Scientist: The target is a putative bacterial nickel-responsive regulator, with this sequence: MGELARIGVAIDEELLKRFDTLNEKRGYTNRSEAFRDLIRDALIQESTMSPESPVVGALTLVYDHHVRMLSDKLTEIQHDHHEEIVSTLHVHLDHDHCLEVLVLRGQCGSVQKIADRLISTKGVQHGRLTLTAAG

The starting design is a 76-residue minibinder: GPAKIKVKVTIHLSDGDDEEFKKLLRDGMEELAEEVEEFEVDDPEKAVRLPEYIASKAVRILLPAIRLARRRRRSQ

The two are predicted to dock like this:
Amino acid sequence: MGELARIGVAIDEELLKRFDTLNEKRGYTNRSEAFRDLIRDALIQESTMSPESPVVGALTLVYDHHVRMLSDKLTEIQHDHHEEIVSTLHVHLDHDHCLEVLVLRGQCGSVQKIADRLISTKGVQHGRLTLTAAG
Amino acid sequence: GPAKIKVKVTIHLSDGDDEEFKKLLRDGMEELAEEVEEFEVDDPEKAVRLPEYIASKAVRILLPAIRLARRRRRSQ
């Protein structure tokens, strides 16, 4: 690894404070080290199963249901992928937040793509996909 | 006091899915919903853990059902 790239990121101040606290607990000496490990871990998880492998998964999303059109957008995406989405559990956590859990089946690549699309939707505050092999 | 959680479950099953698979999924997800409705989400730390708890349970419900359906197809 001969050259390092430099990037700028905009991160919510409260989130960053919590990240710094976690990193100190884990013994990281700086943010760059912590970010590199997060990136490395994400890439390892991505490569553990082939795109054609049959998987089962659960995708959790936390979002503010007051964000204009967000609920409709999420529903539209889910409708586009009705074959992979077997069940949804919708939870009203409080006045501002909803938790949605999508239960998924299909090829690993397809399930990951659906999850990425939903998690990256503007207004989703938290998203996590948990996968396991179906066979 | 804690706010009452409301949970809605939607099942997206096709006519081609095995009937026992449908029953296992439906029963399991409905039971999970009842369990979640009993959660007290007045504590921020509990609220943070709820998504991971639900995801883990949902996978444990679905995985056995999928494996059962695959065994039945192999025996046909």
């Amino acid at each position: 690894m001969g050259e390092l790239a430099r990037i700028g990121v905009a991160i919510d101040e409260e989130l960053l404070k919590r990240f710094d606290t976690l990193n100190e607990k884990r013994g990281y000496t700086n943010r760059s080290e912590a970010f590199r490990d997060l990136i490395r871990d994400a890439l390892i998880q991505e490569s553990t199963m082939s795109p054609e492998s049959p998987v089962v998964g659960a995708l959790t999303l936390v979002y503010d249901h007051h964000v204009r059109m967000l609920s409709d957008k999420l529903t539209e995406i889910q409708h586009d992928h009705h074959e992979e989405i077997v069940s949804t559990l919708h939870v009203h956590l409080d006045h501002d937040h909803c938790l949605e859990v999508l239960v998924l089946r299909g090829q690993c690549g397809s399930v990951q793509k659906i999850a990425d699309r939903l998690i990256s939707t503007k207004g989703v505050q938290h998203g996590r996909l948990t996968l396991t092999a179906a066979g | 006091g804690p706010a009452k959680i409301k949970v809605k479950v939607t099942i997206h099953l096709s006519d081609g899915d095995d009937e026992e698979f449908k029953k296992l999924l439906r029963d399991g997800m409905e039971e999970l919903a009842e369990e979640v409705e009993e959660f007290e989400v007045d504590d921020p730390e509990k609220a943070v853990r709820l998504p991971e708890y639900i995801a883990s349970k949902a996978v444990r419900i679905l995985l056995p059902a999928i494996r059962l359906a695959r065994r039945r197809r192999r025996s046909q």

Where do they meet?

Colleague: Mostly on the target's β-sheet. The binder's first strand pairs with the target strand from V86 to H92. Its first helix lies over the target's V86, L89 and V91, and its second crosses V56, L99, V101 and V103 toward the C-terminal tail. All structures and outcomes here are computed, not measured.

Scientist: Binder R70, in the second helix, hydrogen-bonds to the backbone of target A134 and touches G135. If R70I were built, would it beat the starting design?

Colleague: Probably not; it is predicted to fall short. The variant cannot be placed reliably on the target. Isoleucine's side chain cannot donate a hydrogen bond, so the link to the tail is presumably lost.

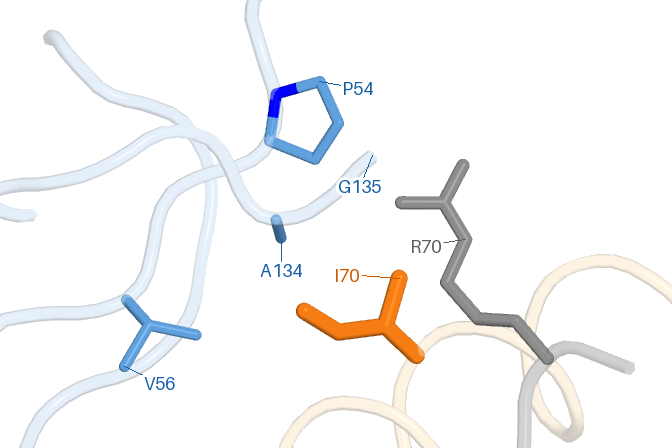
R70I laid onto the earlier pose near target P54, V56, A134 and G135, with the old side chain gray, the new one orange and target residues blue. These views use one predicted model apiece and draw its polar contacts as dashes; only those that persist from model to model count as bonds in the text.

Scientist: The binder's A58, in the same helix, just grazes target V103. Would A58G compromise its hold?

Colleague: Yes, the predicted hold weakens. Glycine makes no lasting contact, and binder T10 loses its hydrogen bond to target S87. Removing the methyl group may both leave a gap and loosen the helix.

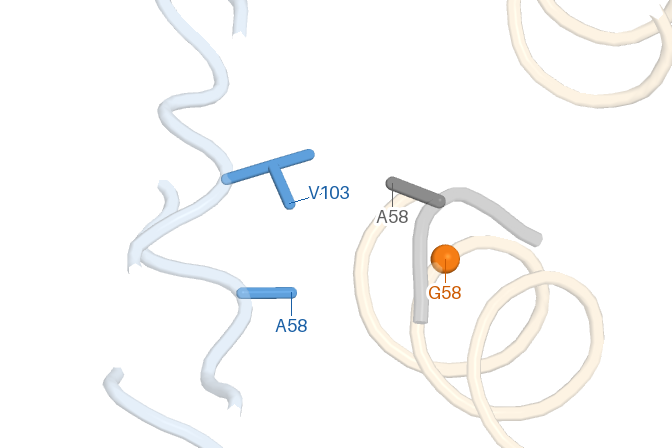
Binder mutation A58G, with target A58 and V103.

Scientist: Next are K6I and V59Q together. Binder K6 shares a backbone hydrogen bond with target H92, and V59 rests against target G57 and A58. Are they expected to enhance or reduce affinity?

Colleague: They are expected to reduce it. I6 keeps the backbone bond, while Q59 trades valine's contacts for target T130. A polar amide may suit that nonpolar spot poorly, though either mutation could be responsible.

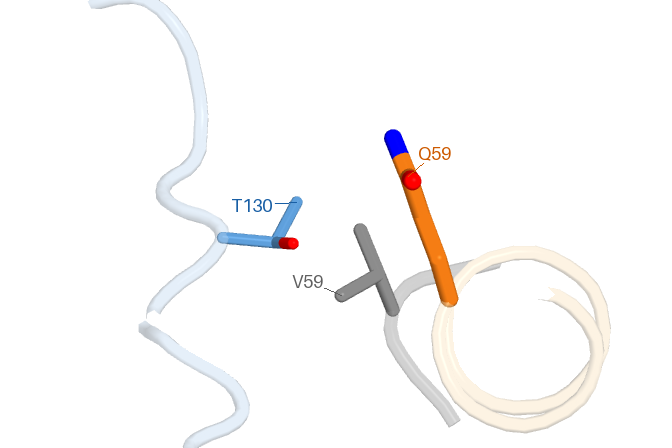
V59Q near target T130, with the old binder laid onto the new pose.

Scientist: Binder K8 pairs through its backbone with target H90, and A33, in the first helix, brushes target L89. Is K8H with A33I beneficial, detrimental or neutral?

Colleague: Detrimental, by prediction. No dependable binding arrangement emerges, so there are no contacts to explain it. Isoleucine might crowd the helix, but its effect cannot be separated from the histidine's.

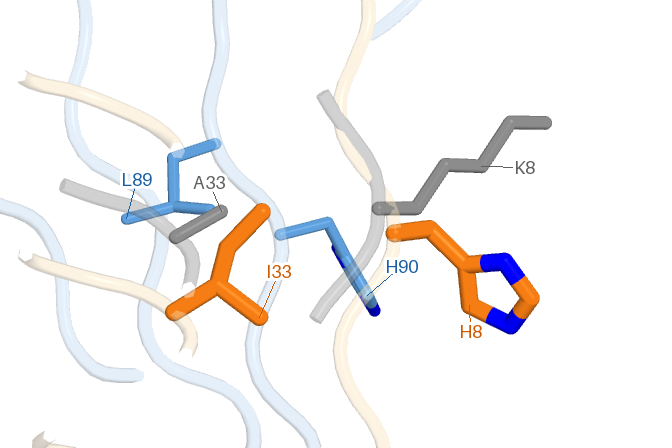
K8H and A33I, with target L89 and H90.

Scientist: Take V59I alone, again at the valine over target G57 and A58. Would that variant outdo the starting design?

Colleague: Most likely, yes, and it becomes the current lead. I59 keeps those contacts and also reaches target T130, although binder L32 leaves target L89. Isoleucine is β-branched like valine, so it probably preserves the fit while its extra carbon covers more surface.

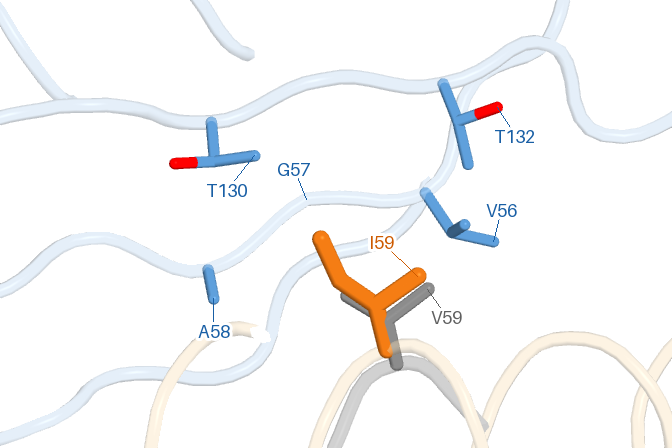
V59I, with target V56, G57, A58, T130 and T132.

Scientist: One helical turn along, binder L63 touches target V56 and A134. Would L63K loosen the current lead's grip?

Colleague: Yes, it likely would. K63 still touches V56 and forms hydrogen bonds to target T132 and the backbone of A133, but loses A134. Those bonds may not repay the cost of replacing leucine's nonpolar bulk and drawing a charge out of water.

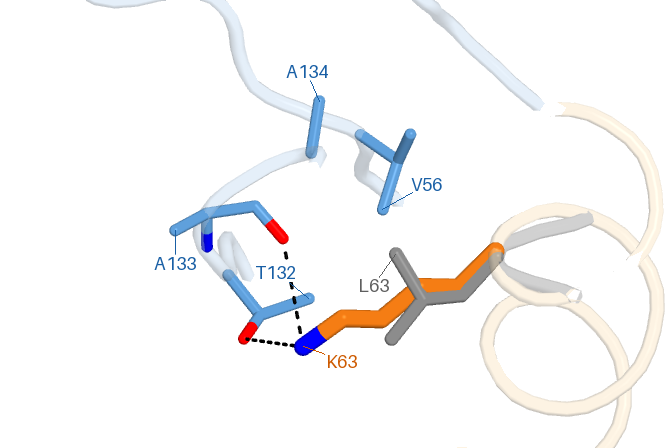
L63K, with target V56, T132, A133 and A134.

Scientist: Binder V36, in the first helix, contacts target V91, while I59 covers target G57, A58 and T130. Should V36F with I59M raise or lower affinity?

Colleague: It is expected to lower it greatly. F36 finds no stable partner, and M59 retains only target A58. Binder L32 and R70 gain contacts, but T10, M29 and L50 lose some. The larger ring, the more flexible methionine or both may shift how the helices sit.

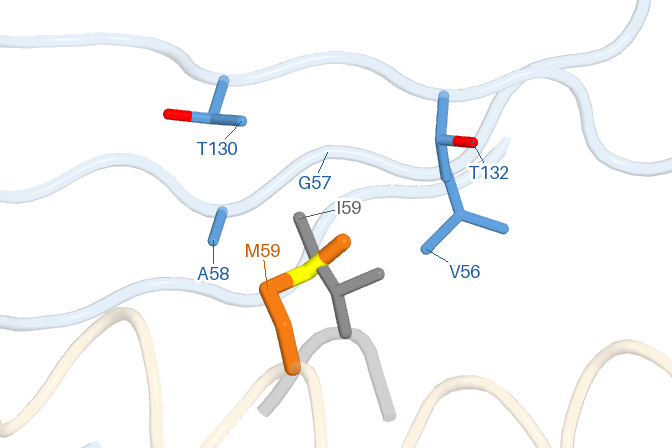
I59M, with target V56, G57, A58, T130 and T132.

Scientist: How would you label I59K by itself, replacing that same isoleucine over target G57, A58 and T130?

Colleague: Strongly detrimental in the predictions. K59 touches target T130 and T132 but leaves G57 and A58. Binder L32 regains target L89, while T10, M29 and I54 lose contacts. Long, charged lysine apparently cannot nestle against the sheet as isoleucine does.

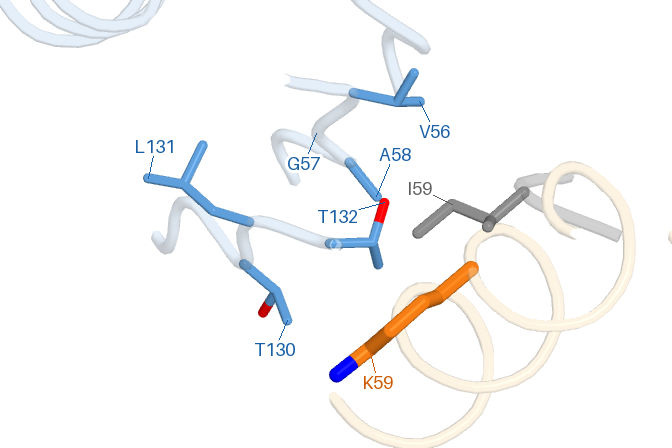
I59K, with target V56, G57, A58, T130, L131 and T132.

Scientist: Suppose K8D and I59Y were built together, changing the binder residues that pair with target H90 and cover G57, A58 and T130. Would that beat the current lead?

Colleague: Probably not; it is predicted to fall far short. D8 keeps the backbone bond, but Y59 touches only target T132, and contacts shuffle along both helices. The ring may be too bulky, although aspartate, a poor strand former, could contribute.

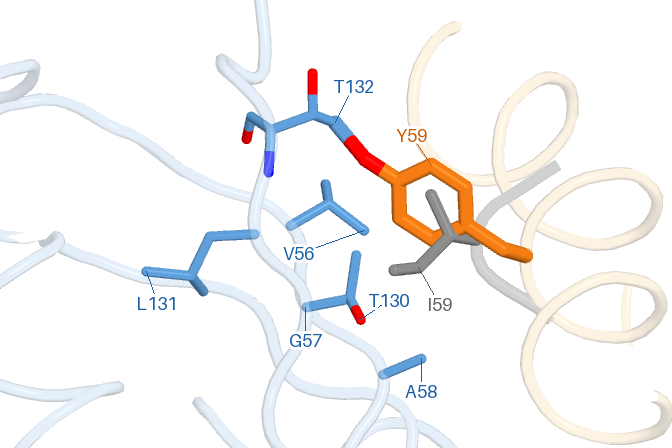
I59Y, with target V56, G57, A58, T130, L131 and T132.

Scientist: Binder V9, on the strand, touches target L89. I54, in the second helix, touches both L89 and V101. Would V9L with I54Y compromise the hold?

Colleague: Yes, severely, according to the modelling. L9 stays on L89, but Y54 shifts to target L99. Despite some gains elsewhere, binder M29 leaves L89, L50 leaves L99, and T10 loses its bond to S87. Enlarging both side chains may overfill the space around L89.

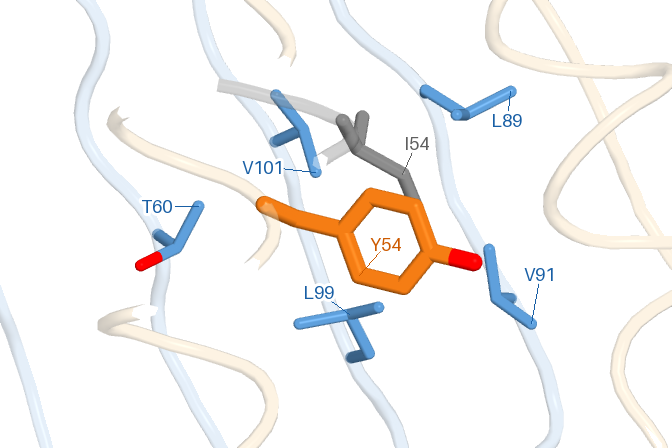
I54Y, with target T60, L89, V91, L99 and V101.

Scientist: Binder I5, in the loop before the strand, skims target V91 and H92, and K8 has its backbone bond to H90. Is I5L with K8R expected to enhance or reduce affinity?

Colleague: It is expected to enhance it, and both mutations join V59I in the current lead. L5 settles against V91, while R8 keeps the backbone bond and adds contact with H90. Leucine may reach the valine more easily, and arginine's flat end can lie against a histidine ring. Neither earns the credit alone.

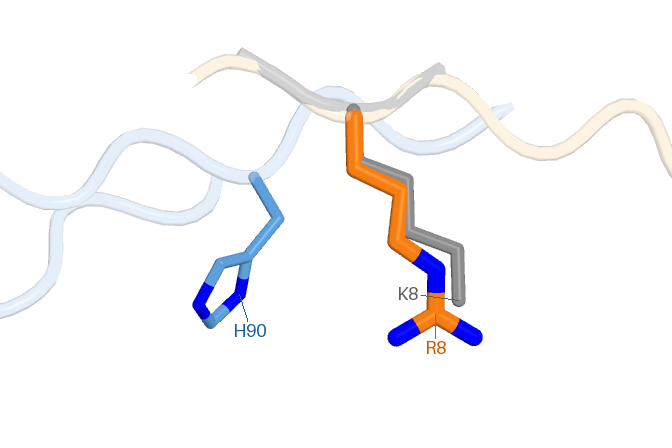
K8R, with target H90.

Scientist: Just past the strand, binder H12 touches target I85, V86 and S87 and has a backbone bond to V86. F21, in the first helix, lightly meets target R105. Which label fits H12F with F21E?

Colleague: Detrimental, with a large predicted loss. The binder's placement becomes uncertain, so contacts offer no explanation. Glutamate near arginine sounds attractive, but F21 may help hold the binder's own core together. F12 could also be the problem.

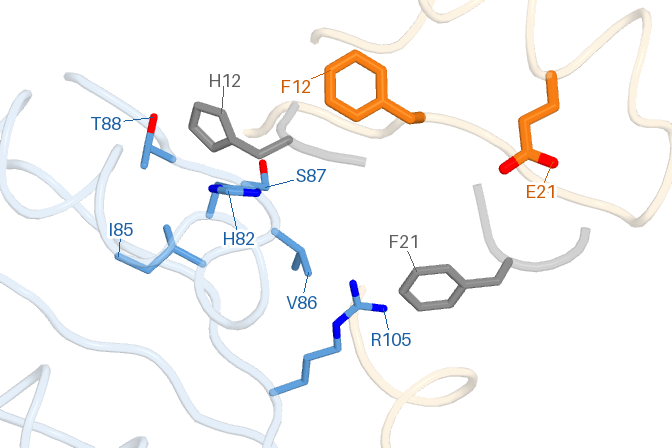
H12F and F21E laid onto the earlier pose, with target H82, I85, V86, S87, T88 and R105.

Scientist: Then consider F21W with R67I. Besides F21's light touch on target R105, binder R67 in the second helix grazes target A133 and A134. Would this design surpass the current lead?

Colleague: Probably not; its predicted binding is far weaker. W21 contacts target V86 and R105, and binder L13 and L32 gain contacts too, while I67 has no consistent partner. The contacts do not explain so large a drop.

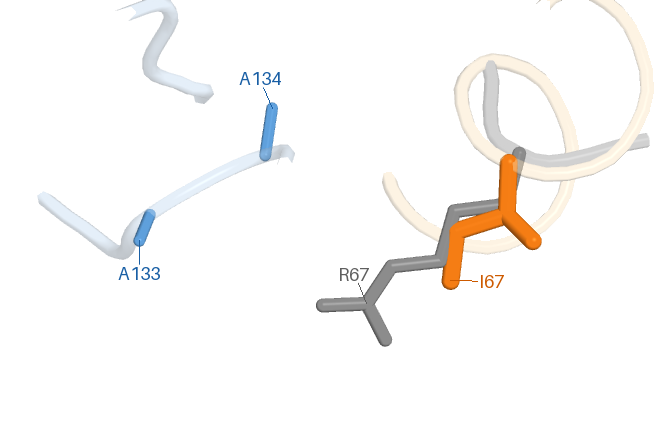
R67I, with target A133 and A134.

Scientist: H12L replaces the binder histidine against target I85, V86 and S87. It comes with P51S, where a second-helix proline touches target T60 and L99. Would the pair weaken the hold?

Colleague: Unlikely; the hold would probably tighten, and both are carried into the current lead. L12 gives up S87 but keeps I85, V86 and the backbone bond. S51 keeps proline's partners, binder L32 returns to target L89, and V48 reaches target H126. Leucine may suit its nonpolar neighbors and serine may relax the helix, but their shares are unknown.

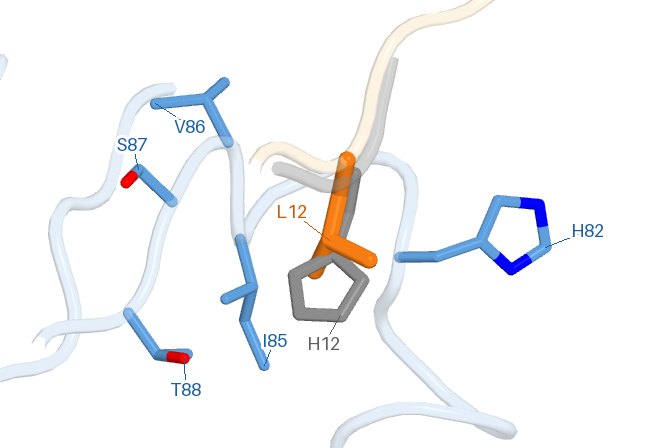
H12L, with target H82, I85, V86, S87 and T88.

Scientist: Binder R8 now lies against target H90 and bonds to its backbone. Should R8Y increase or decrease affinity?

Colleague: Neither is expected; they are about even, so R8 stays. Y8 keeps those interactions and adds target H92, while binder I59 picks up target V56. Either flat side chain seems able to cover H90, and the added contacts bring no clear predicted gain.

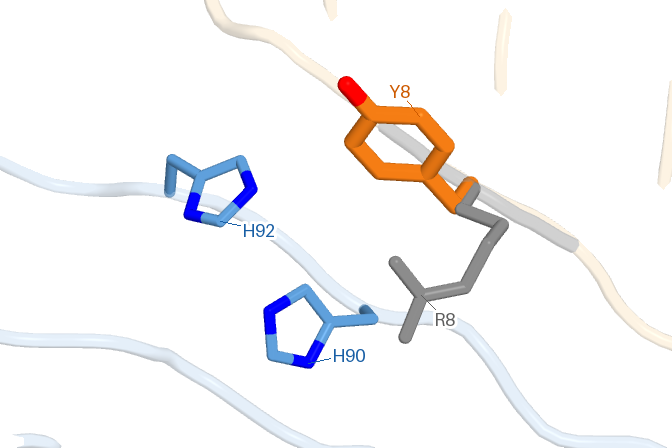
R8Y, with target H90 and H92.

Scientist: In the binder's second helix, L50 touches target L99, and L62 touches V56, V86 and V103. Is L50F with L62Y beneficial, detrimental or neutral?

Colleague: It is predicted to be detrimental. Y62 keeps leucine's partners, but F50 has no persistent contact. Binder V36 meets target V91 and E45 forms a salt bridge with target R18, yet T10, L12 and M29 lose interactions. One or both rings may push the binder out of position.

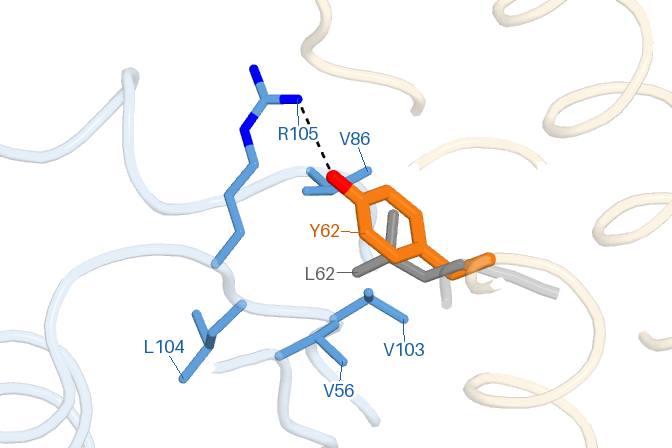
L62Y, with target V56, V86, V103, L104 and R105.

Scientist: Which design is best overall?

Colleague: The one carrying I5L, K8R, H12L, P51S and V59I. Its modelled interface is confident, and it is predicted to bind far better than the start: GPAKLKVRVTILLSDGDDEEFKKLLRDGMEELAEEVEEFEVDDPEKAVRLSEYIASKAIRILLPAIRLARRRRRSQ

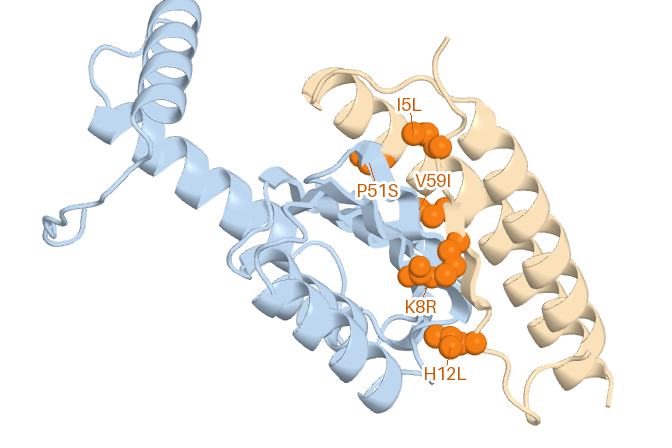
The final complex, with the target pale blue, the binder pale orange and side chains that differ from the start as orange spheres.

Scientist: So what does this target want from a binder?

Colleague: The predictions favor backbone pairing from binder positions 6, 8, 10 and 12 to target H92, H90, T88 and V86. Arginine or tyrosine suits position 8, and leucines at 5 and 12 and serine at 51 are favored in their tested pairs.

Across the sheet, they favor aliphatic side chains: binder V7, V9, M29, L32 and I54 around target L89, L50 on L99, A58 on V103, and L62 and L63 on V56. At binder position 59, isoleucine fits best over target G57, A58 and T130. At the rim, the best design keeps D17's salt bridge to target R105 and R70's hydrogen bond to A134.

They argue against lysine at binder positions 59 or 63, glycine at 58 and isoleucine at 70. Aromatic replacements in the helices also fare poorly, though always alongside another mutation.